# Interface mutations in a minibinder against a Roseateles CAP domain-containing protein

The target was a CAP domain-containing protein from Roseateles: MAGLLACGMAWAQQAPLPACQPSAEQVLQHLNALRASPRSCGGAPPLPAAGPLRWHERLADSSQRYAEELARRDLISHQGLQAATLRERLRQSGYRLRNAGENLAAGPGNLDEALAQWLLSPAHCDNLMAPEFEHAGLACVAAPGRYGHFWVLHLGRSLPD

The starting design was a 63-residue minibinder: MKYIKEFLTDEEFKEFKEFFEKNKDALLKGEPLSEEDQKIFEKYKKYFAKGFRPGWLDDKENK

The predicted pose of the binder on its target:
């Protein structure tokens, strides 16, 4: 009897939706492949190859928190509730930014789909190729509703420690 | 902002999805689209600002 009651409380925890979060290694492998050669964004002249990105735990944290907020709100916006701007979101994670970028998506089921959608958008493609950035963090949050998955990519260049 | 699906008829969304699945790998590799698929890209390109926006549109720290 007592064990069954504990199992009932576990049911109240709600079953999670299928995970969509790629590993840091997968994210970097895909992003750095995109950046390794020149690329045209939206018909503009090709942007030069950019240097490799490194995973940054504070950008991973900031992207995770924002993806969770967007999932709760069931929408895409660069204007947040808990931290209104990208600068504030990164500051709350402790990332001491010199430069930053944010790409958002709702719907893609895997990393390749999210990246391909961003490549179709010239402004998002510009962020992916921007030479200013040296760090990345990326999150995917699964949620019930019309989109299913929320993606946040945070790109940055930090101040020296 | 809303996902691009919110701006399309069912028929347009089917066309966009087929275009996307057909060309996803080429987009990732940076390879050119066929002339026909370039026309489809141009048809849907205008909706990306409505469905996706980069962080730089809402924040100027990058410049």
């Amino acid at each position: 009897m007592a064990g069954l009651l504990a199992c009932g409380m576990a049911w109240a925890q709600q079953a999670p939706l299928p995970a969509c979060q790629p590993s840091a290694e997968q994210v970097l492998q895909h992003l750095n492949a995109l950046r390794a050669s020149p690329r045209s964004c939206g018909g503009a002249p090709p942007l030069p190859a950019a240097g490799p990105l490194r995973w940054h735990e504070r950008l991973a944290d900031s992207s995770q928190r924002y993806a969770e907020e967007l999932a709760r709100r069931d929408l895409i916006s660069h204007q947040g509730l808990q931290a209104a701007t990208l600068r504030e979101r990164l500051r709350q994670s402790g990332y001491r930014l010199r430069n930053a970028g944010e790409n958002l998506a709702a719907g893609p089921g895997n990393l390749d789909e999210a990246l391909a959608q961003w490549l179709l958008s010239p402004a998002h493609c510009d962020n992916l190729m921007a030479p200013e950035f040296e760090h990345a963090g990326l999150a995917c949050v699964a949620a019930p509703g019309r989109y299913g998955h929320f993606w946040v990519l945070h790109l940055g260049r930090s101040l020296p420690d | 902002m809303k996902y691009i699906k919110e701006f399309l008829t069912d028929e347009e969304f089917k066309e966009f999805k087929e275009f996307f699945e057909k060309n996803k790998d080429a987009l990732l590799k940076g390879e050119p689209l066929s002339e026909e698929d370039q026309k489809i890209f141009e048809k849907y390109k205008k909706y990306f600002a409505k469905g996706f926006r980069p962080g730089w549109l809402d924040d100027k720290e990058n410049k």

All structures and binding outcomes described here were predicted by computation, and none was measured experimentally.

## The binder's helices and flanking loops

Design 1 combined L27I with L57K and ranked about level with the starting design, which remained the working design. In the binder's first helix, I27 kept the backbone hydrogen bond to target R39 and the contact with L120, while also reaching A116 and L119. In the C-terminal loop, K57 only grazed target E132. The pose moved and binder Y3 met target I76, but the added contacts brought no net benefit.

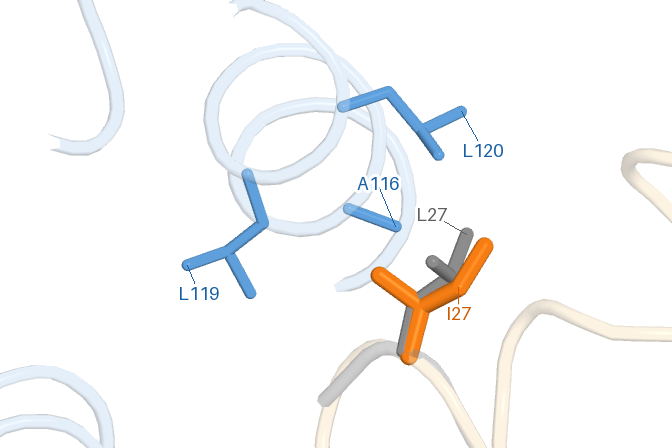
Binder L27I beside target A116, L119 and L120, with the old side chain in gray, the new one in orange and target residues in blue. Here and below, any dashes link polar atoms that lie close in one sampled model; only those that persist from model to model count as bonds in the text.

Design 2, carrying F19W, R53Q and D58A, ranked higher and became the working design. W19 lay against target L120, as phenylalanine had, while binder F16 drew away from it in an adjusted pose. Loop residue 53 exchanged backbone hydrogen bonds to target H78 and H124 for a hydrogen bond to H124, and position 58 remained unengaged. The larger ring or the less charged loop may have helped, but their effects could not be separated.

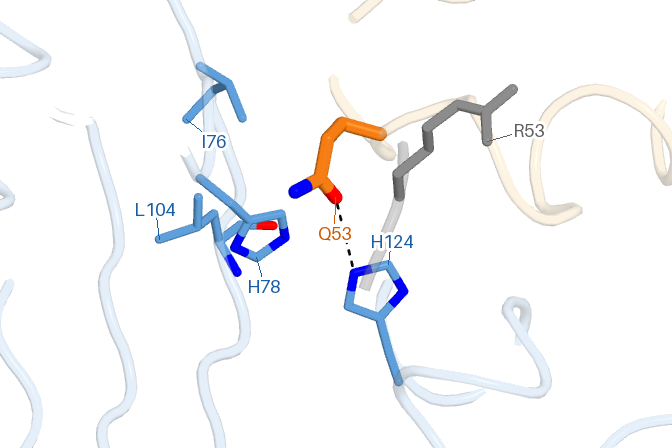
Binder R53Q near target I76, H78, L104 and H124, with the old binder superimposed on the new pose.

F16M and L57T, in design 3, were computed to be unfavorable. Position 16 lost its marginal contact with target L120, and T57 merely brushed target A100. As the binder moved, its F48 stopped resting against target S121, so the cost may have been indirect.

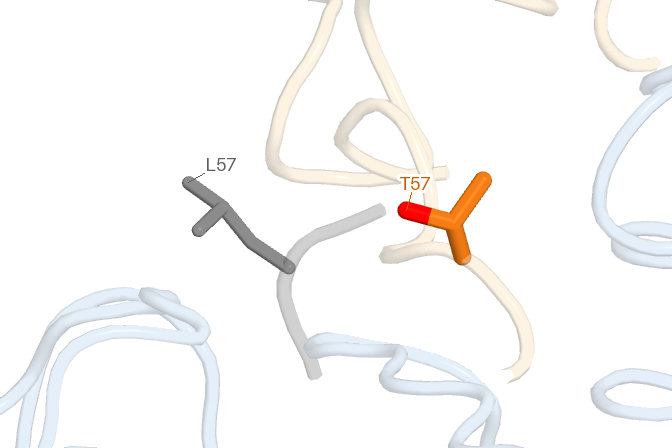
Binder L57T, with the old binder superimposed on the new pose and no target residue near enough to draw.

Design 4 introduced Y3L and F41P and ranked lower. L3 retained the contact with target Y147 and added I76, whereas position 41, in the second helix, lost its hold on target L120. Proline removes the aromatic ring and tends to disrupt helices, which plausibly outweighed new contacts from binder E6 to target Y147 and from binder F16 to target L120.

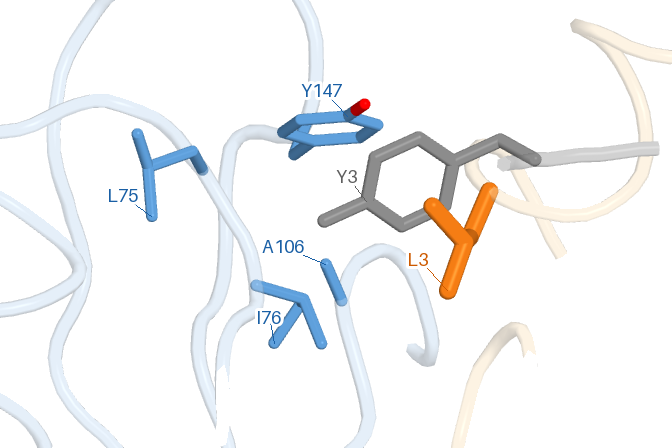
Binder Y3L among target L75, I76, A106 and Y147.

With K24P, Q53R and A58D, design 5 ranked far lower. Binder K24 had lain against target E113 and A116, and Q53 had hydrogen-bonded to target H124, but the variant could not be placed reliably at all. Since the loop mutations simply restored starting residues, a proline within the first helix was the likeliest cause, although it was not tested alone.

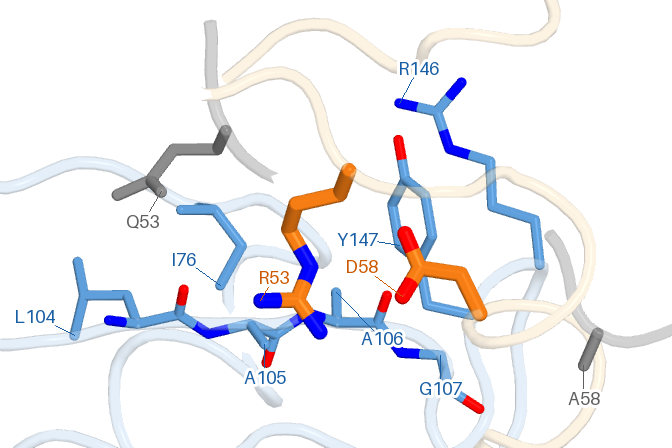
Binder Q53R and A58D, overlaid on the earlier pose near target I76, L104 to G107, R146 and Y147.

Design 6 paired Q53S with P54Y and was computed to be strongly unfavorable. The shorter serine lost the hydrogen bond to target H124. Y54 gained packing and a backbone hydrogen bond with target H78, where proline had made no stable contact, and the pose was displaced. Losing glutamine's reach or proline's rigidity may have cost more than these gains supplied.

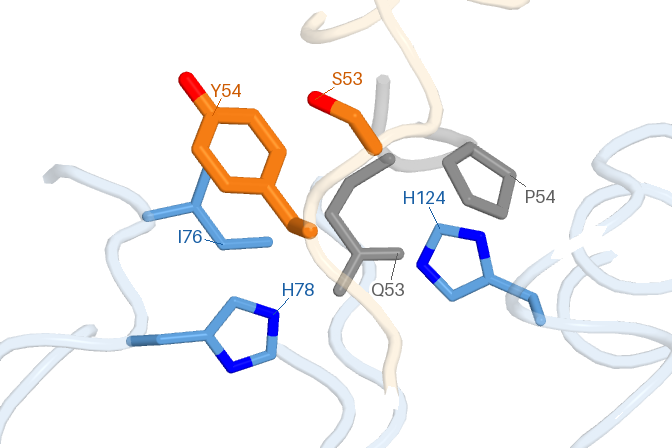
Binder P54Y and Q53S near target I76, H78 and H124, with the old binder superimposed on the new pose.

A lower rank followed F48M and P54I in design 7. Binder F48, in the second helix, had covered target L120 and S121 and formed a backbone hydrogen bond to S121, but methionine kept only the L120 contact. I54, like proline, found no lasting partner. The reduced contact at position 48 offered one explanation, and a looser loop another.

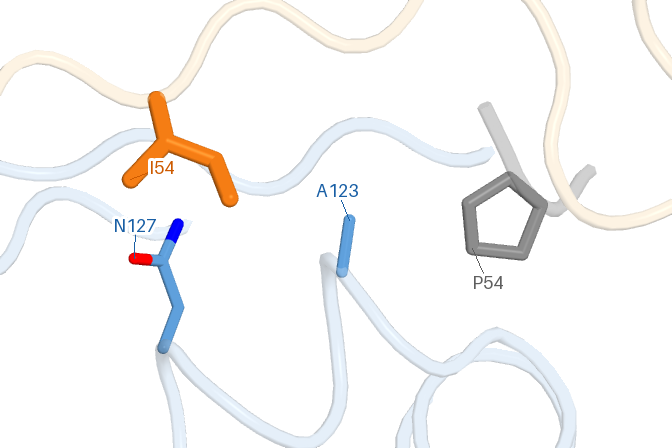
Binder P54I near target A123 and N127, with the old binder superimposed on the new pose.

## The first helix and the target surface from D112 to L120

Design 8, with F20L and G30A, ranked far lower. Binder F20 had spanned target E113, A116 and L120, whereas leucine reached A116 and Q117. Loop position 30 stayed at the fringe of target R39. In the altered pose, binder K24 lost target E113, binder L28 lost target A116, and binder D25 approached the similarly charged target D112. These changes suggested that the phenyl ring helped to seat the whole helix.

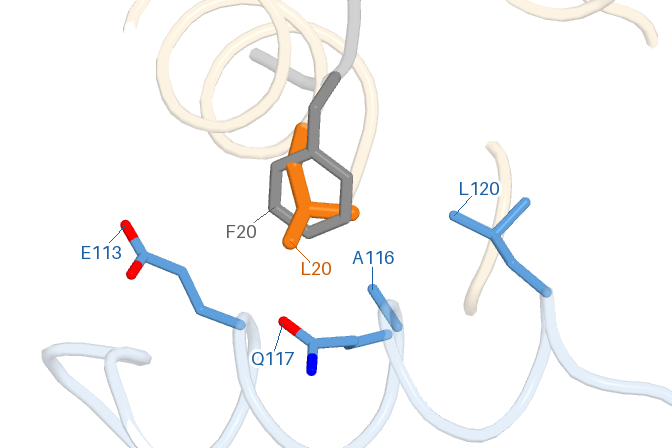
Binder F20L against target E113, A116, Q117 and L120.

K24R and L28R were computed to be highly unfavorable in design 9, for which no dependable binding pose emerged. Binder K24 had contacted target E113 and A116, while L28 had nestled against target D112, L115 and A116 and made a backbone hydrogen bond to R39. Despite the nearby acidic residues, a long, charged side chain at position 28 probably suited this partly nonpolar site poorly, especially beside a target arginine.

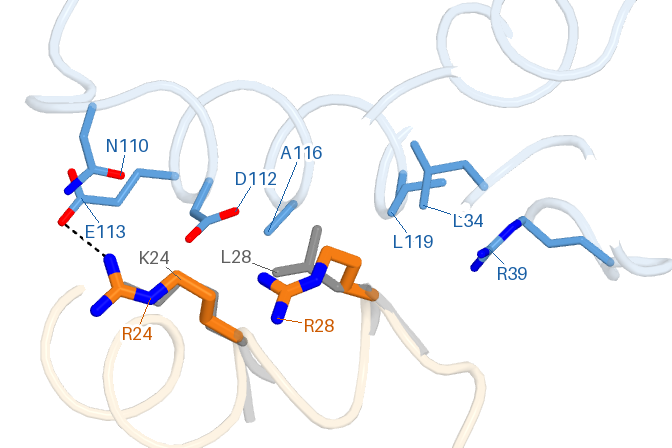
Binder L28R and K24R near target residues including R39, D112, E113 and A116.

Design 10 carried K24L and A49E and ranked higher, replacing the working design. L24 lay against target D112 and E113 instead of E113 and A116, while position 49 made no persistent contact before or after. The binder resettled, so that its L27 reached target A116, its E6 hydrogen-bonded to target Y147, and its E21 no longer sat close to target E113. Better seating and less repulsion between glutamates could both have contributed. The original lysine had formed no salt bridge, so its charge may have been dispensable.

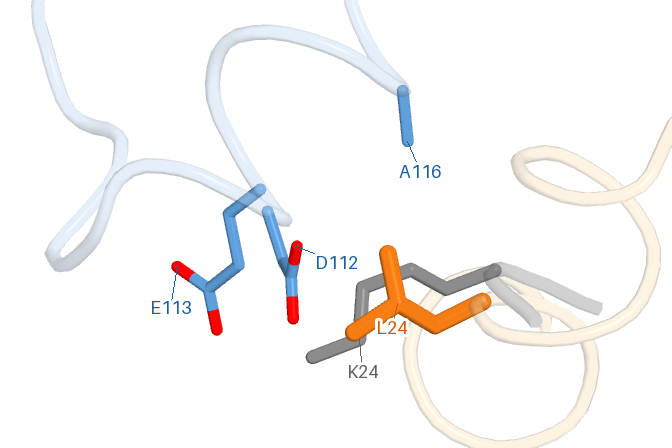
Binder K24L beside target D112, E113 and A116.

The combination of F16L and L27I in design 11 was computed to be favorable, and both mutations entered the working design. L16 gave up a glancing contact with target L120. I27 added target L119 to the existing contacts with A116, L120 and R39, and the binder adopted a different pose. Isoleucine, which branches closer to the backbone than leucine, may have fitted this surface more closely. However, L27I had brought no net gain in design 1, so any benefit apparently depended on the accompanying residues.

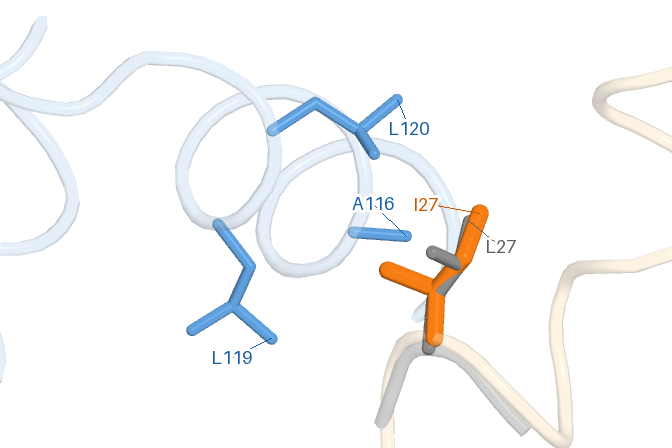
Binder L27I against target A116, L119 and L120.

Design 12, bearing F20Y and K60A, ranked lower. With some movement of the pose, Y20 preserved the packing against target E113, A116, Q117 and L120 and added hydrogen bonds to the backbone of E113 and Q117. Position 60 remained off the interface. The contacts did not explain the decline, although burying a hydroxyl can cost more in lost hydration than its hydrogen bonds return.

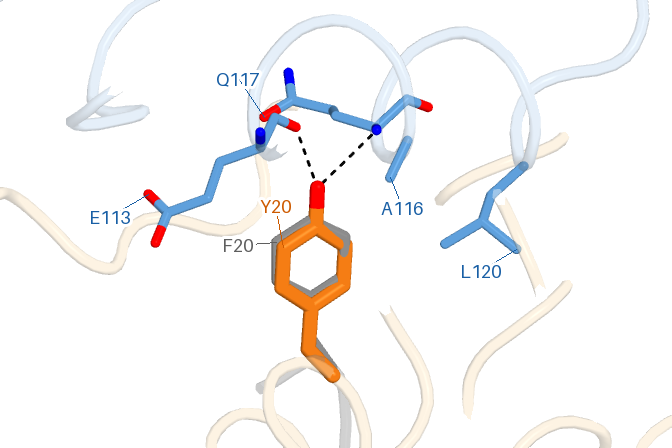
Binder F20Y among target E113, A116, Q117 and L120.

## The terminal loops and the end of the first helix

M1Y and P54A placed design 13 far lower in rank. In the working design, binder M1 rested against target I76, and binder P54 had come to lie against target Q117. Both contacts disappeared as the binder took up another pose, leaving Y1 without a partner and A54 just skimming target I76. As in designs 6 and 7, replacing P54 accompanied a decline, consistent with a role in shaping the loop, though it was never mutated alone.

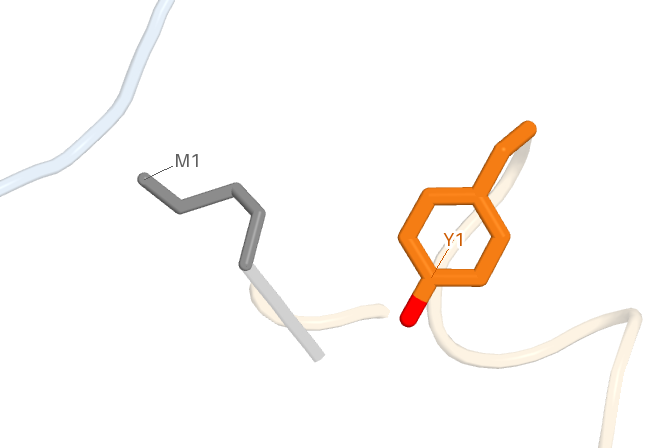
Binder M1Y, with the old binder superimposed on the new pose and no target residue within drawing distance.

Design 14 joined L28P to L57F and was computed to be very unfavorable. P28 kept the backbone hydrogen bond to target R39 but traded D112, L115 and A116 for L119. Residue 57 moved from target Y147 to R146. Binder L24 also lost target D112, and binder W56 lost target G107. Together with design 9, this suggested that the leucine side chain at position 28 mattered beyond the backbone interaction.

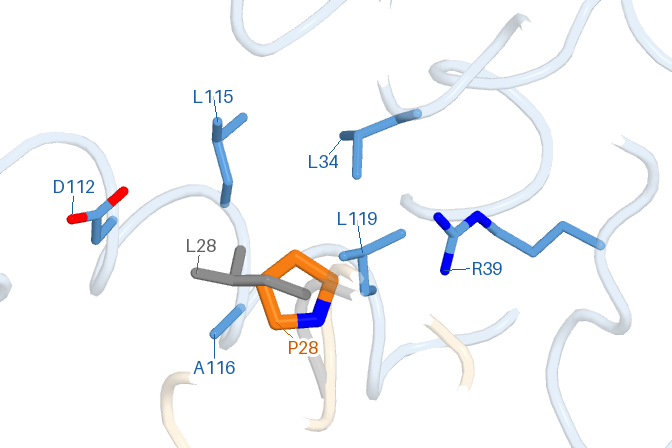
Binder L28P near target L34, R39, D112, L115, A116 and L119.

In design 15, E49I and L57F gave a much lower rank. Binder E49, which by then lay against target P122, gave way to an isoleucine that scarcely reached target S121. In a rearranged complex, F57 left target Y147 for R87 and L97 and formed a backbone hydrogen bond with A100. Phenylalanine had left Y147 in design 14 as well, so it may have drawn the loop away from a better position.

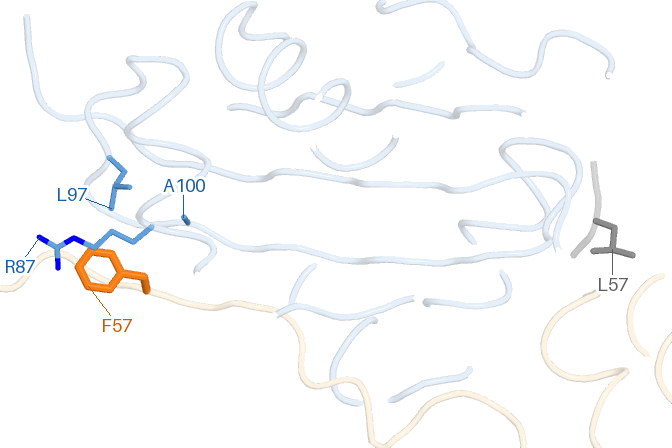
Binder L57F near target R87, L97 and A100, with the old binder superimposed on the new pose.

Design 16 contained L24Y and A58E and was computed to be unfavorable. Y24 kept target D112 but lost E113. Binder A58 had lain against target Y147 and shared a backbone hydrogen bond with R146; glutamate replaced these with packing and a salt bridge to R146. Binder W56 also lost target G107. An exposed charge pair may have been worth less than the close backbone approach that alanine allowed.

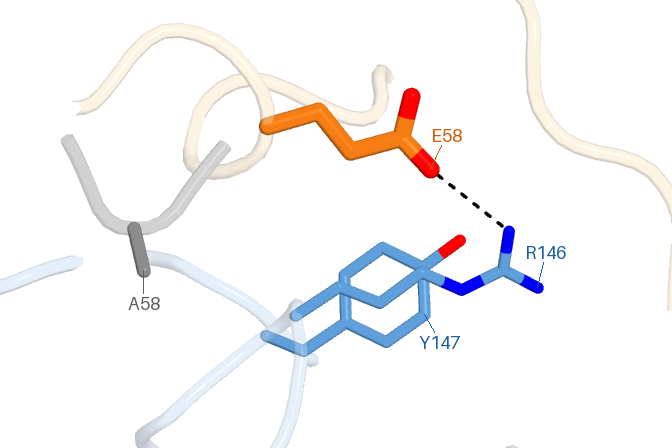
Binder A58E beside target R146 and Y147, with the old binder superimposed on the new pose.

With M1L and I27L, design 17 ranked lower. L1 still contacted target I76, while L27 retained target R39, A116 and L120 but no longer reached L119. This supported a preference for isoleucine in this background, although a cost from replacing methionine could not be excluded.

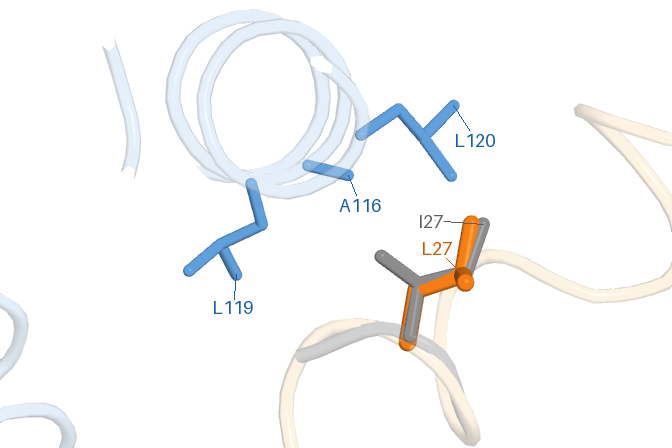
Binder I27L beside target A116, L119 and L120.

Y3L, W19I and W56N, combined in design 18, were computed to be strongly unfavorable. L3 kept only a faint contact with target Y147, and I19 lost target L120. N56 left target G107 to lie against Q117 and H124, hydrogen-bonding to W118 and H124. The displaced loop made further contacts through binder G55 and L57, but binder M1 and Q53 both lost target I76, and Q53 lost its hydrogen bond to target L104. The new interactions apparently could not make up for the lost aromatic packing and loop arrangement.

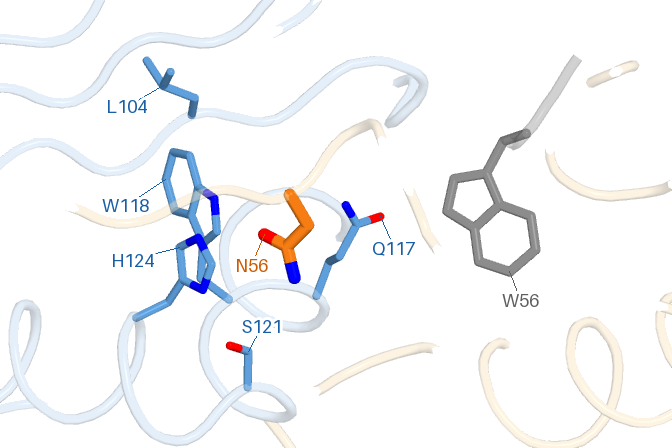
Binder W56N near target L104, Q117, W118, S121 and H124, with the old binder superimposed on the new pose.

## The interface as a whole

Design 11 was the best overall, ranking far higher than the starting design with a confidently predicted interface. It carried F16L, W19 from F19W, K24L, L27I, A49E, R53Q and D58A in the sequence: MKYIKEFLTDEEFKELKEWFEKNLDAILKGEPLSEEDQKIFEKYKKYFEKGFQPGWLADKENK

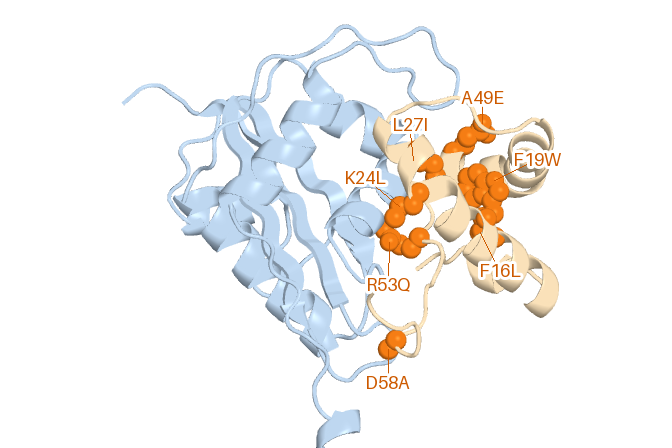
The final complex, with the target in pale blue, the binder in pale orange and side chains that differ from the start as orange spheres.

The predictions favored a hydrophobic binder face along the target helix from D112 to L120, although mutations always came in groups and individual preferences were therefore inferred. Aromatic binder residues W19, F20, F41 and F48 surrounded target L120. Aliphatic L24, I27 and L28 continued this face, with isoleucine reaching target L119 and positions 27 and 28 making backbone hydrogen bonds to target R39.

Beyond the helices, the favored arrangement placed binder M1 against target I76 and binder Y3 and L57 against target Y147. Glutamine at position 53 hydrogen-bonded to target Q117 and the backbone of L104 and A106. Binder P54 and W56 lay against target Q117 and G107, respectively, and a small alanine at position 58 paired with the backbone of target R146.

The predictions disfavored designs with proline in either helix, smaller side chains in the aromatic cluster, tyrosine at position 20, arginines at 24 and 28, phenylalanine at 57, or a replacement for P54. Added hydrogen bonds or a salt bridge did not ensure better predicted binding, particularly when existing packing was lost.